# Side-chain replacements in a nanobody against a DUF2267 protein

The target is a DUF2267 domain-containing protein from Rubrobacteraceae, possibly a single domain of it. Its binding site is a largely acidic surface of helices and adjoining loops. All structures and binding effects described here are computed, not measured.

Target sequence: MQYEEFIDRVQQRAGLDSFSEAEETTQAVLTTLGEYLVGGEGLDLASQLPQGLAEHLRREPPDRPMIYSFPDFLQEIGEREGVNTDEASAHAHAVVSVLQEAVSEGEMDDVRRQFPSEFDPLFD

Starting nanobody sequence: QVQLVESGGGLVQAGGSLRLSCAASGITSSVRVMAWYRQDPGKQRALVARIYRRGSTDYDDSVKGRFTISRDNAKNTVHLQMNSLKPEDTAVYYCNARLFLEREDYWGQGTQVTVSS

Numbering is sequential along each chain, rather than by an antibody scheme. The nanobody's binding loops, CDR1 to CDR3, initially lie mainly against target E21 to A28 and E76 to N84. Each candidate is compared with the template, the best design so far.

## Candidate 1

The replacement is S to I at position 56, in CDR2, where serine grazes target N84 and E87. Predicted binding is much weaker, and no reliable pose emerges. A branched hydrocarbon probably fits poorly beside these polar side chains.

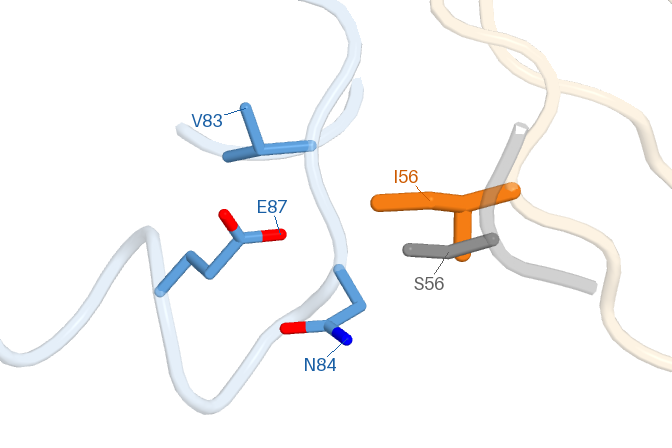
S to I at position 56 near target V83, N84 and E87, with the old side chain gray, the new one orange and the target blue. These views use one predicted model apiece and draw its polar contacts as dashes; a bond that most other predictions lack is treated as absent in the text.

## Candidate 2

CDR2 changes from R to S at position 54. The arginine forms a salt bridge with target E21 and rests against V83.

Predicted affinity increases, and this becomes the template. Serine gives up the bridge but keeps the V83 contact, hydrogen-bonds to target E87 and pairs backbone to backbone with G82. A small polar residue may let the loop settle closer.

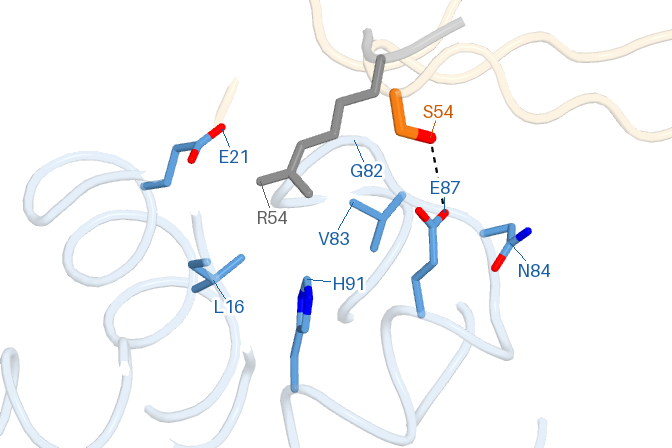
R to S at position 54, with target E21, G82, V83 and E87.

## Candidate 3

This candidate combines S to R at position 30, V to I at position 31 and S to G at position 54. The first two sites, in CDR1, have no lasting target contact; S54 engages target G82, V83 and E87.

The calculation strongly disfavors the set and finds no dependable pose. Glycine lacks a hydroxyl for E87 and may loosen the loop, though its effect is not isolated.

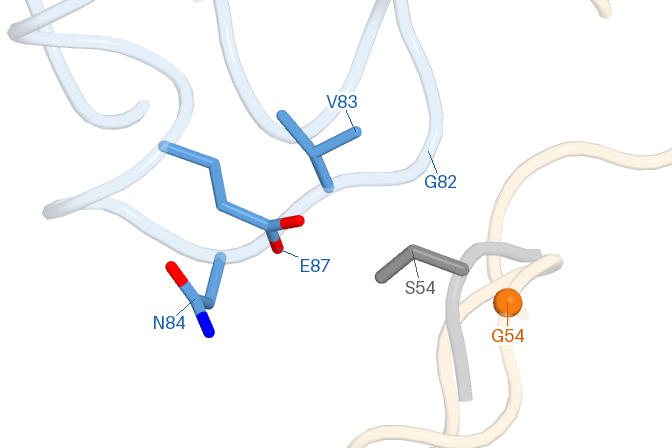
S to G at position 54, beside target G82, V83 and E87.

## Candidate 4

The replacements are S to T at position 30, V to I at position 33 and S to D at position 54. S30 makes no steady contact, V33 lies against target E79, and S54 hydrogen-bonds to G82 and E87.

Predicted binding is greatly reduced, with the pose uncertain. Aspartate could repel E87, or isoleucine could crowd E79.

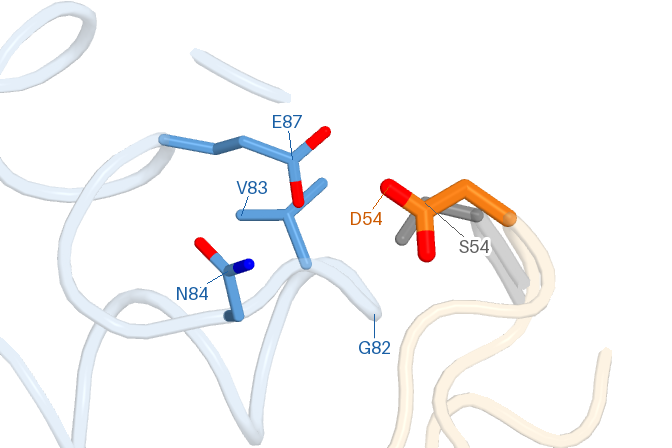
S to D at position 54, overlaid on the template's pose near target G82, V83 and E87.

## Candidate 5

Y to L at position 52 replaces a CDR2 ring that lies across target G82, V83 and N84. This is expected to hurt badly, and the complex has no trustworthy pose. Leucine probably cannot reproduce the ring's broad, flat contact with the target loop.

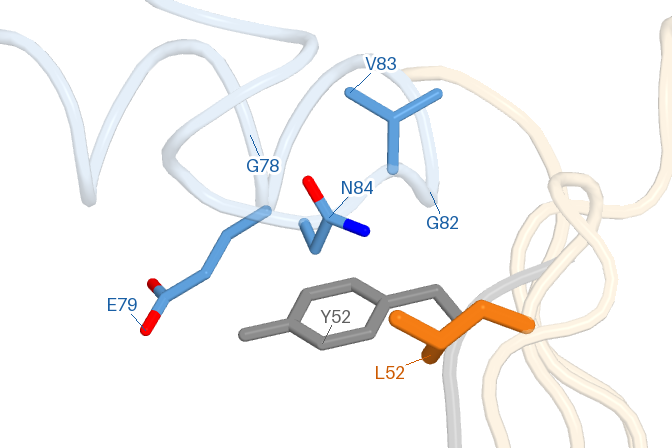
Y to L at position 52, with target G82, V83 and N84.

## Candidate 6

In CDR3, the replacement is L to A at position 101. Leucine nestles against target Q27 and A28, while its backbone hydrogen-bonds to that of R80.

Predicted affinity decreases sharply. Alanine only brushes Q27 and R80, suggesting that leucine's bulk both fills this space and positions the backbone.

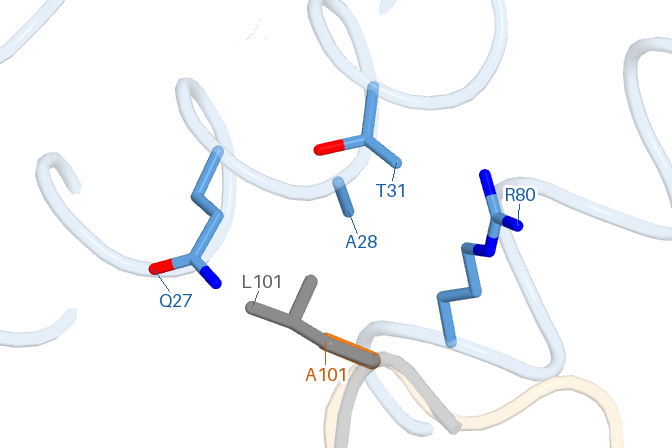
L to A at position 101, among target Q27, A28, T31 and R80.

## Candidate 7

Here the changes are T to S at position 28, R to G at position 53 and S to D at position 54. T28 has no stable contact, R53 shares a backbone hydrogen bond with target G82, and S54 meets G82, V83 and E87.

Predicted binding is weaker. S28 stays clear of the target and G53 keeps the backbone bond, but D54 hardly reaches serine's partners. Nanobody S56 also loses its packing on target N84 and a hydrogen bond to E87. Repulsion between D54 and E87 is a plausible contributor.

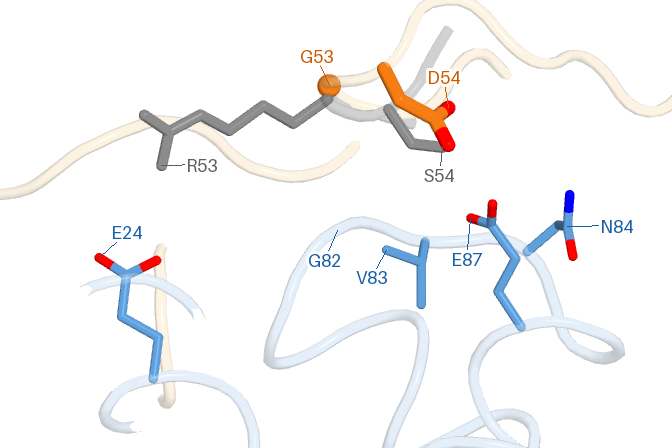
R to G at position 53 and S to D at position 54, near target E24, G82, V83 and E87.

## Candidate 8

R to Y at position 53 comes with S to I at position 56 and F to Y at position 100. In the template, R53 bonds to target G82's backbone, S56 hydrogen-bonds to N84 and E87, and F100 contacts E24, Q27 and E81.

The combination is expected to hurt greatly and yields no convincing pose. Isoleucine cannot make serine's side-chain hydrogen bonds and was already disfavored alone, so the tyrosines cannot be judged.

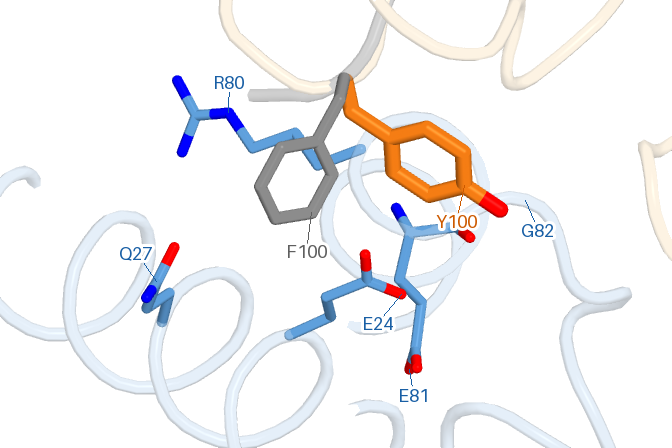
F to Y at position 100, superimposed on the template's pose with target E24, Q27 and E81.

## Candidate 9

The candidate carries S to G at position 29, S to R at position 54 and D to E at position 58. Of the old residues, only S54 steadily touches the target, at G82, V83 and E87.

Predicted binding is far weaker. G29 makes no steady contact, E58 skims target N84, and R54 bridges to D17. Nanobody L101 gains packing on target R80, but R50 loses its E79 bridge and S56 its N84 packing. The long arginine may displace CDR2, consistent with candidate 2.

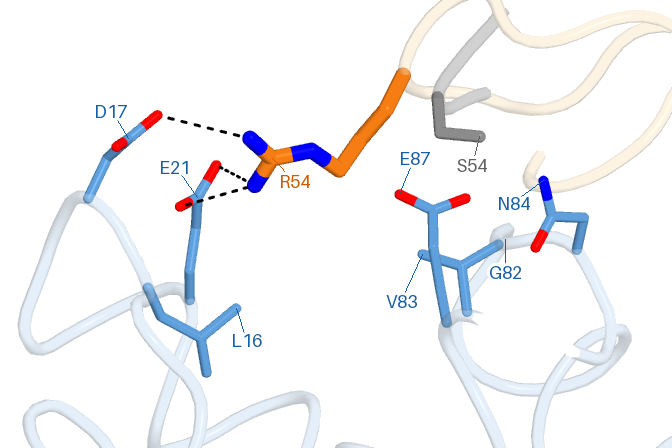
S to R at position 54, with target D17, E21, V83 and E87.

## Candidate 10

R to G at position 103 removes a CDR3 side chain that touches target P62 and M66 and sits near the positive R64 and R80.

Predicted binding is essentially unchanged, so the template stays. Glycine grazes target E76 and R80, and nanobody L101 gains a backbone hydrogen bond to R80. Reduced repulsion may offset the lost packing.

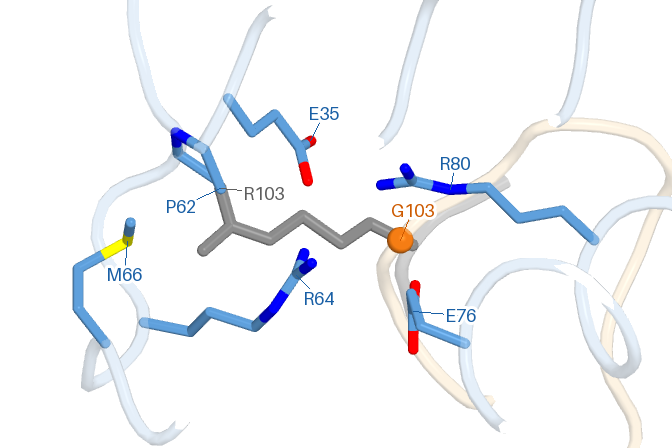
R to G at position 103, near target P62, R64, M66 and R80.

## Candidate 11

The replacement is T to V at position 28, a CDR1 site without steady target contact. The calculation favors it, making this the new template.

Valine also stays off the target, and nanobody R32 loses a hydrogen bond to target E81's backbone. The contacts do not explain the gain.

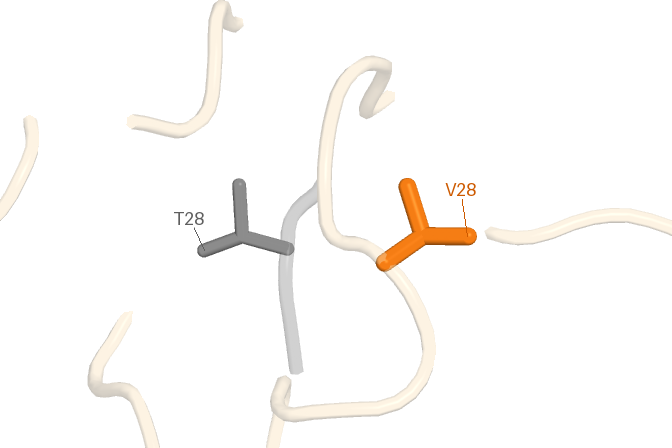
T to V at position 28, with the previous nanobody laid onto the new pose and no target residue close enough to draw.

## Candidate 12

V to I at position 31 enlarges another CDR1 residue with no regular target partner. Predicted affinity holds about level, and valine is retained. Isoleucine finds no partner either. This tolerance suggests that candidate 3 suffered from its other replacements.

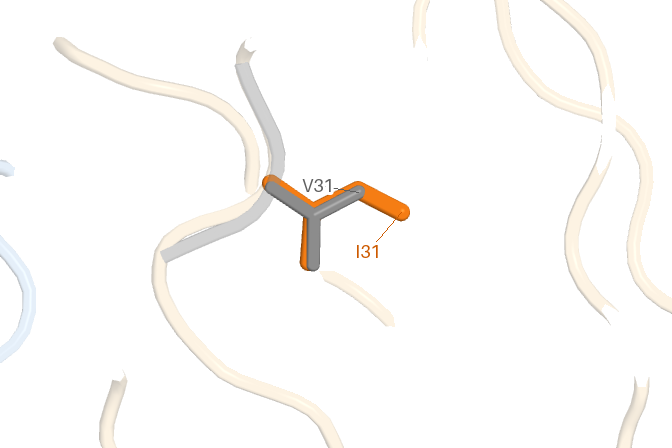
V to I at position 31, with no target residue near enough to show.

## Candidate 13

Next is R to K at position 53. In the current template, arginine bridges to target E24, leans on G82 and bonds to its backbone.

Predicted binding is about the same, and arginine stays. Lysine keeps the G82 contacts without the bridge, which therefore seems dispensable.

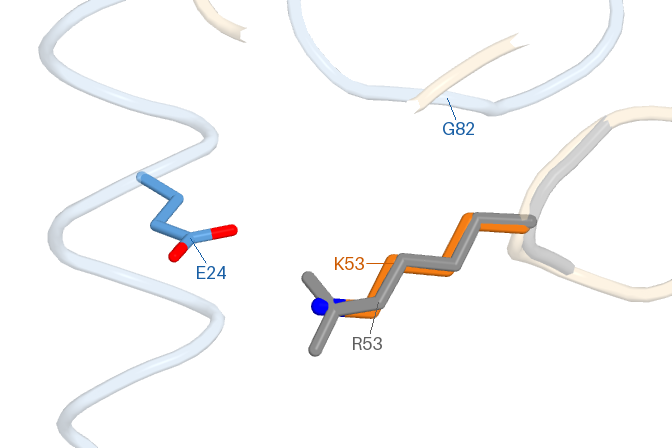
R to K at position 53, beside target E24 and G82.

## Candidate 14

CDR1 changes from R to L at position 32. Arginine forms a salt bridge with target E24 and lies along E81 and G82.

Predicted affinity falls steeply, leaving no credible pose. Leucine offers no charge to these glutamates, so this arginine appears to be an anchor.

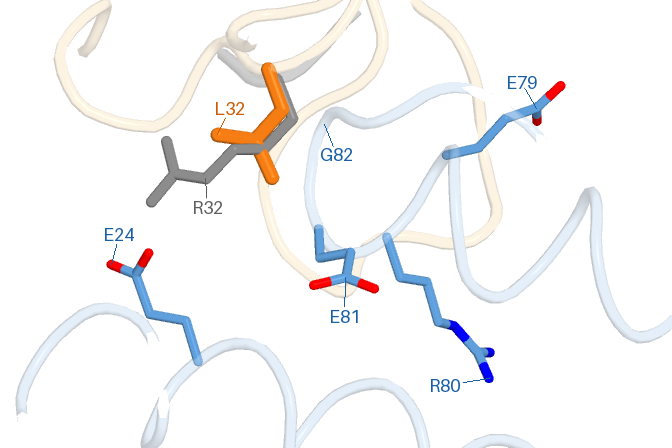
R to L at position 32, with target E24, E81 and G82.

## Candidate 15

CDR3 receives R to L at position 98, F to L at position 100 and E to Y at position 102. R98 bridges to target E76 and E79 despite nearby R80, F100 rests on E24 and Q27, and E102 brushes E76 and R80.

Predicted binding is heavily reduced, and no pose is reliable. Losing R98's charge is a likely cause, but the aromatic changes may also matter.

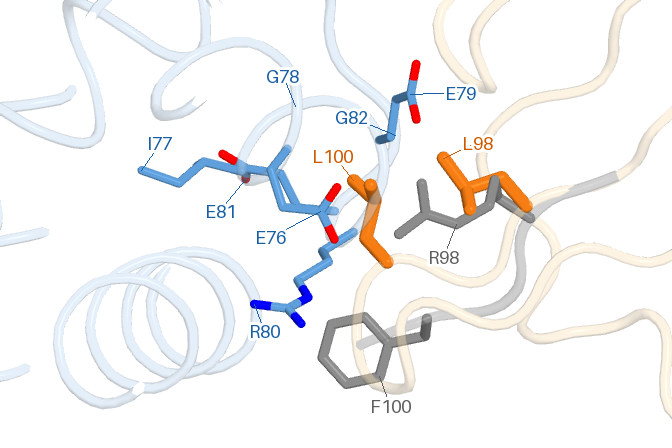
R to L at position 98 and F to L at position 100, placed on the template's pose near target E76, E79, R80 and E81.

## Candidate 16

The replacements are S to R at position 30, R to K at position 50 and T to I at position 57. R50, in CDR2, bridges to target E79; the others have no steady contact.

Predicted binding is improved, and all three are carried forward. K50 preserves the bridge, while R30 and I57 remain off the interface. Added positive charge might suit the acidic target, but the contacts single out no cause.

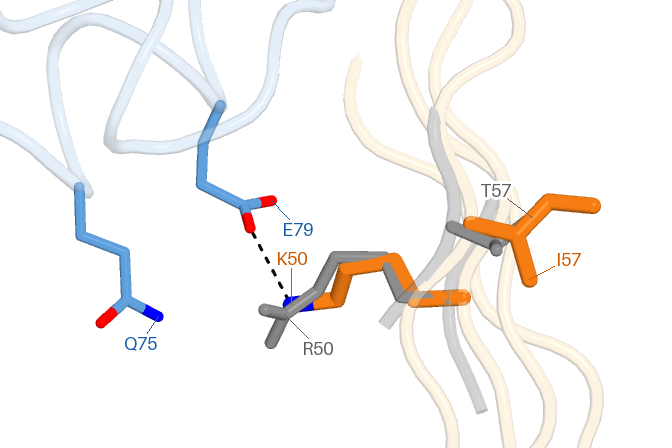
R to K at position 50 and T to I at position 57, with target Q75 and E79.

## What the target favors

Candidate 16 is the best design overall, with a confidently modelled interface and much stronger predicted binding than the start. Its changed residues are V28, R30, K50, S54 and I57.

Final nanobody sequence: QVQLVESGGGLVQAGGSLRLSCAASGIVSRVRVMAWYRQDPGKQRALVAKIYRSGSIDYDDSVKGRFTISRDNAKNTVHLQMNSLKPEDTAVYYCNARLFLEREDYWGQGTQVTVSS

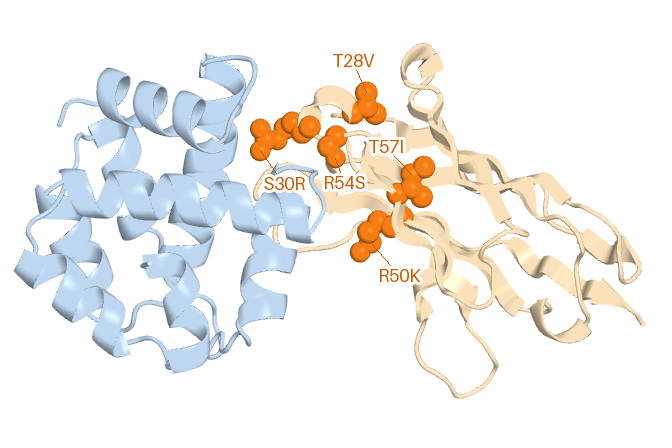
The final complex, with the target pale blue, the nanobody pale orange and side chains that differ from the start as orange spheres.

The predictions favor positive side chains facing the target's glutamates: nanobody R32 at E24, R or K at position 50 at E79, and probably R98 at E76 and E79. They favor substantial packing from nanobody Y52 on target G82 to N84 and from L101 on Q27 and A28. Nanobody V33 and F100 also pack, but are never changed alone.

Near target N84 and E87, the calculation prefers small hydrogen-bonding serines at nanobody positions 54 and 56. Positions 31, 53 and 103 tolerate the single replacements tried.

The predictions argue against leucine at nanobody position 32 or 52, isoleucine at 56, alanine at 101 and arginine at 54. Glycine and aspartate at 54 also look unfavorable, though both appear only alongside other replacements.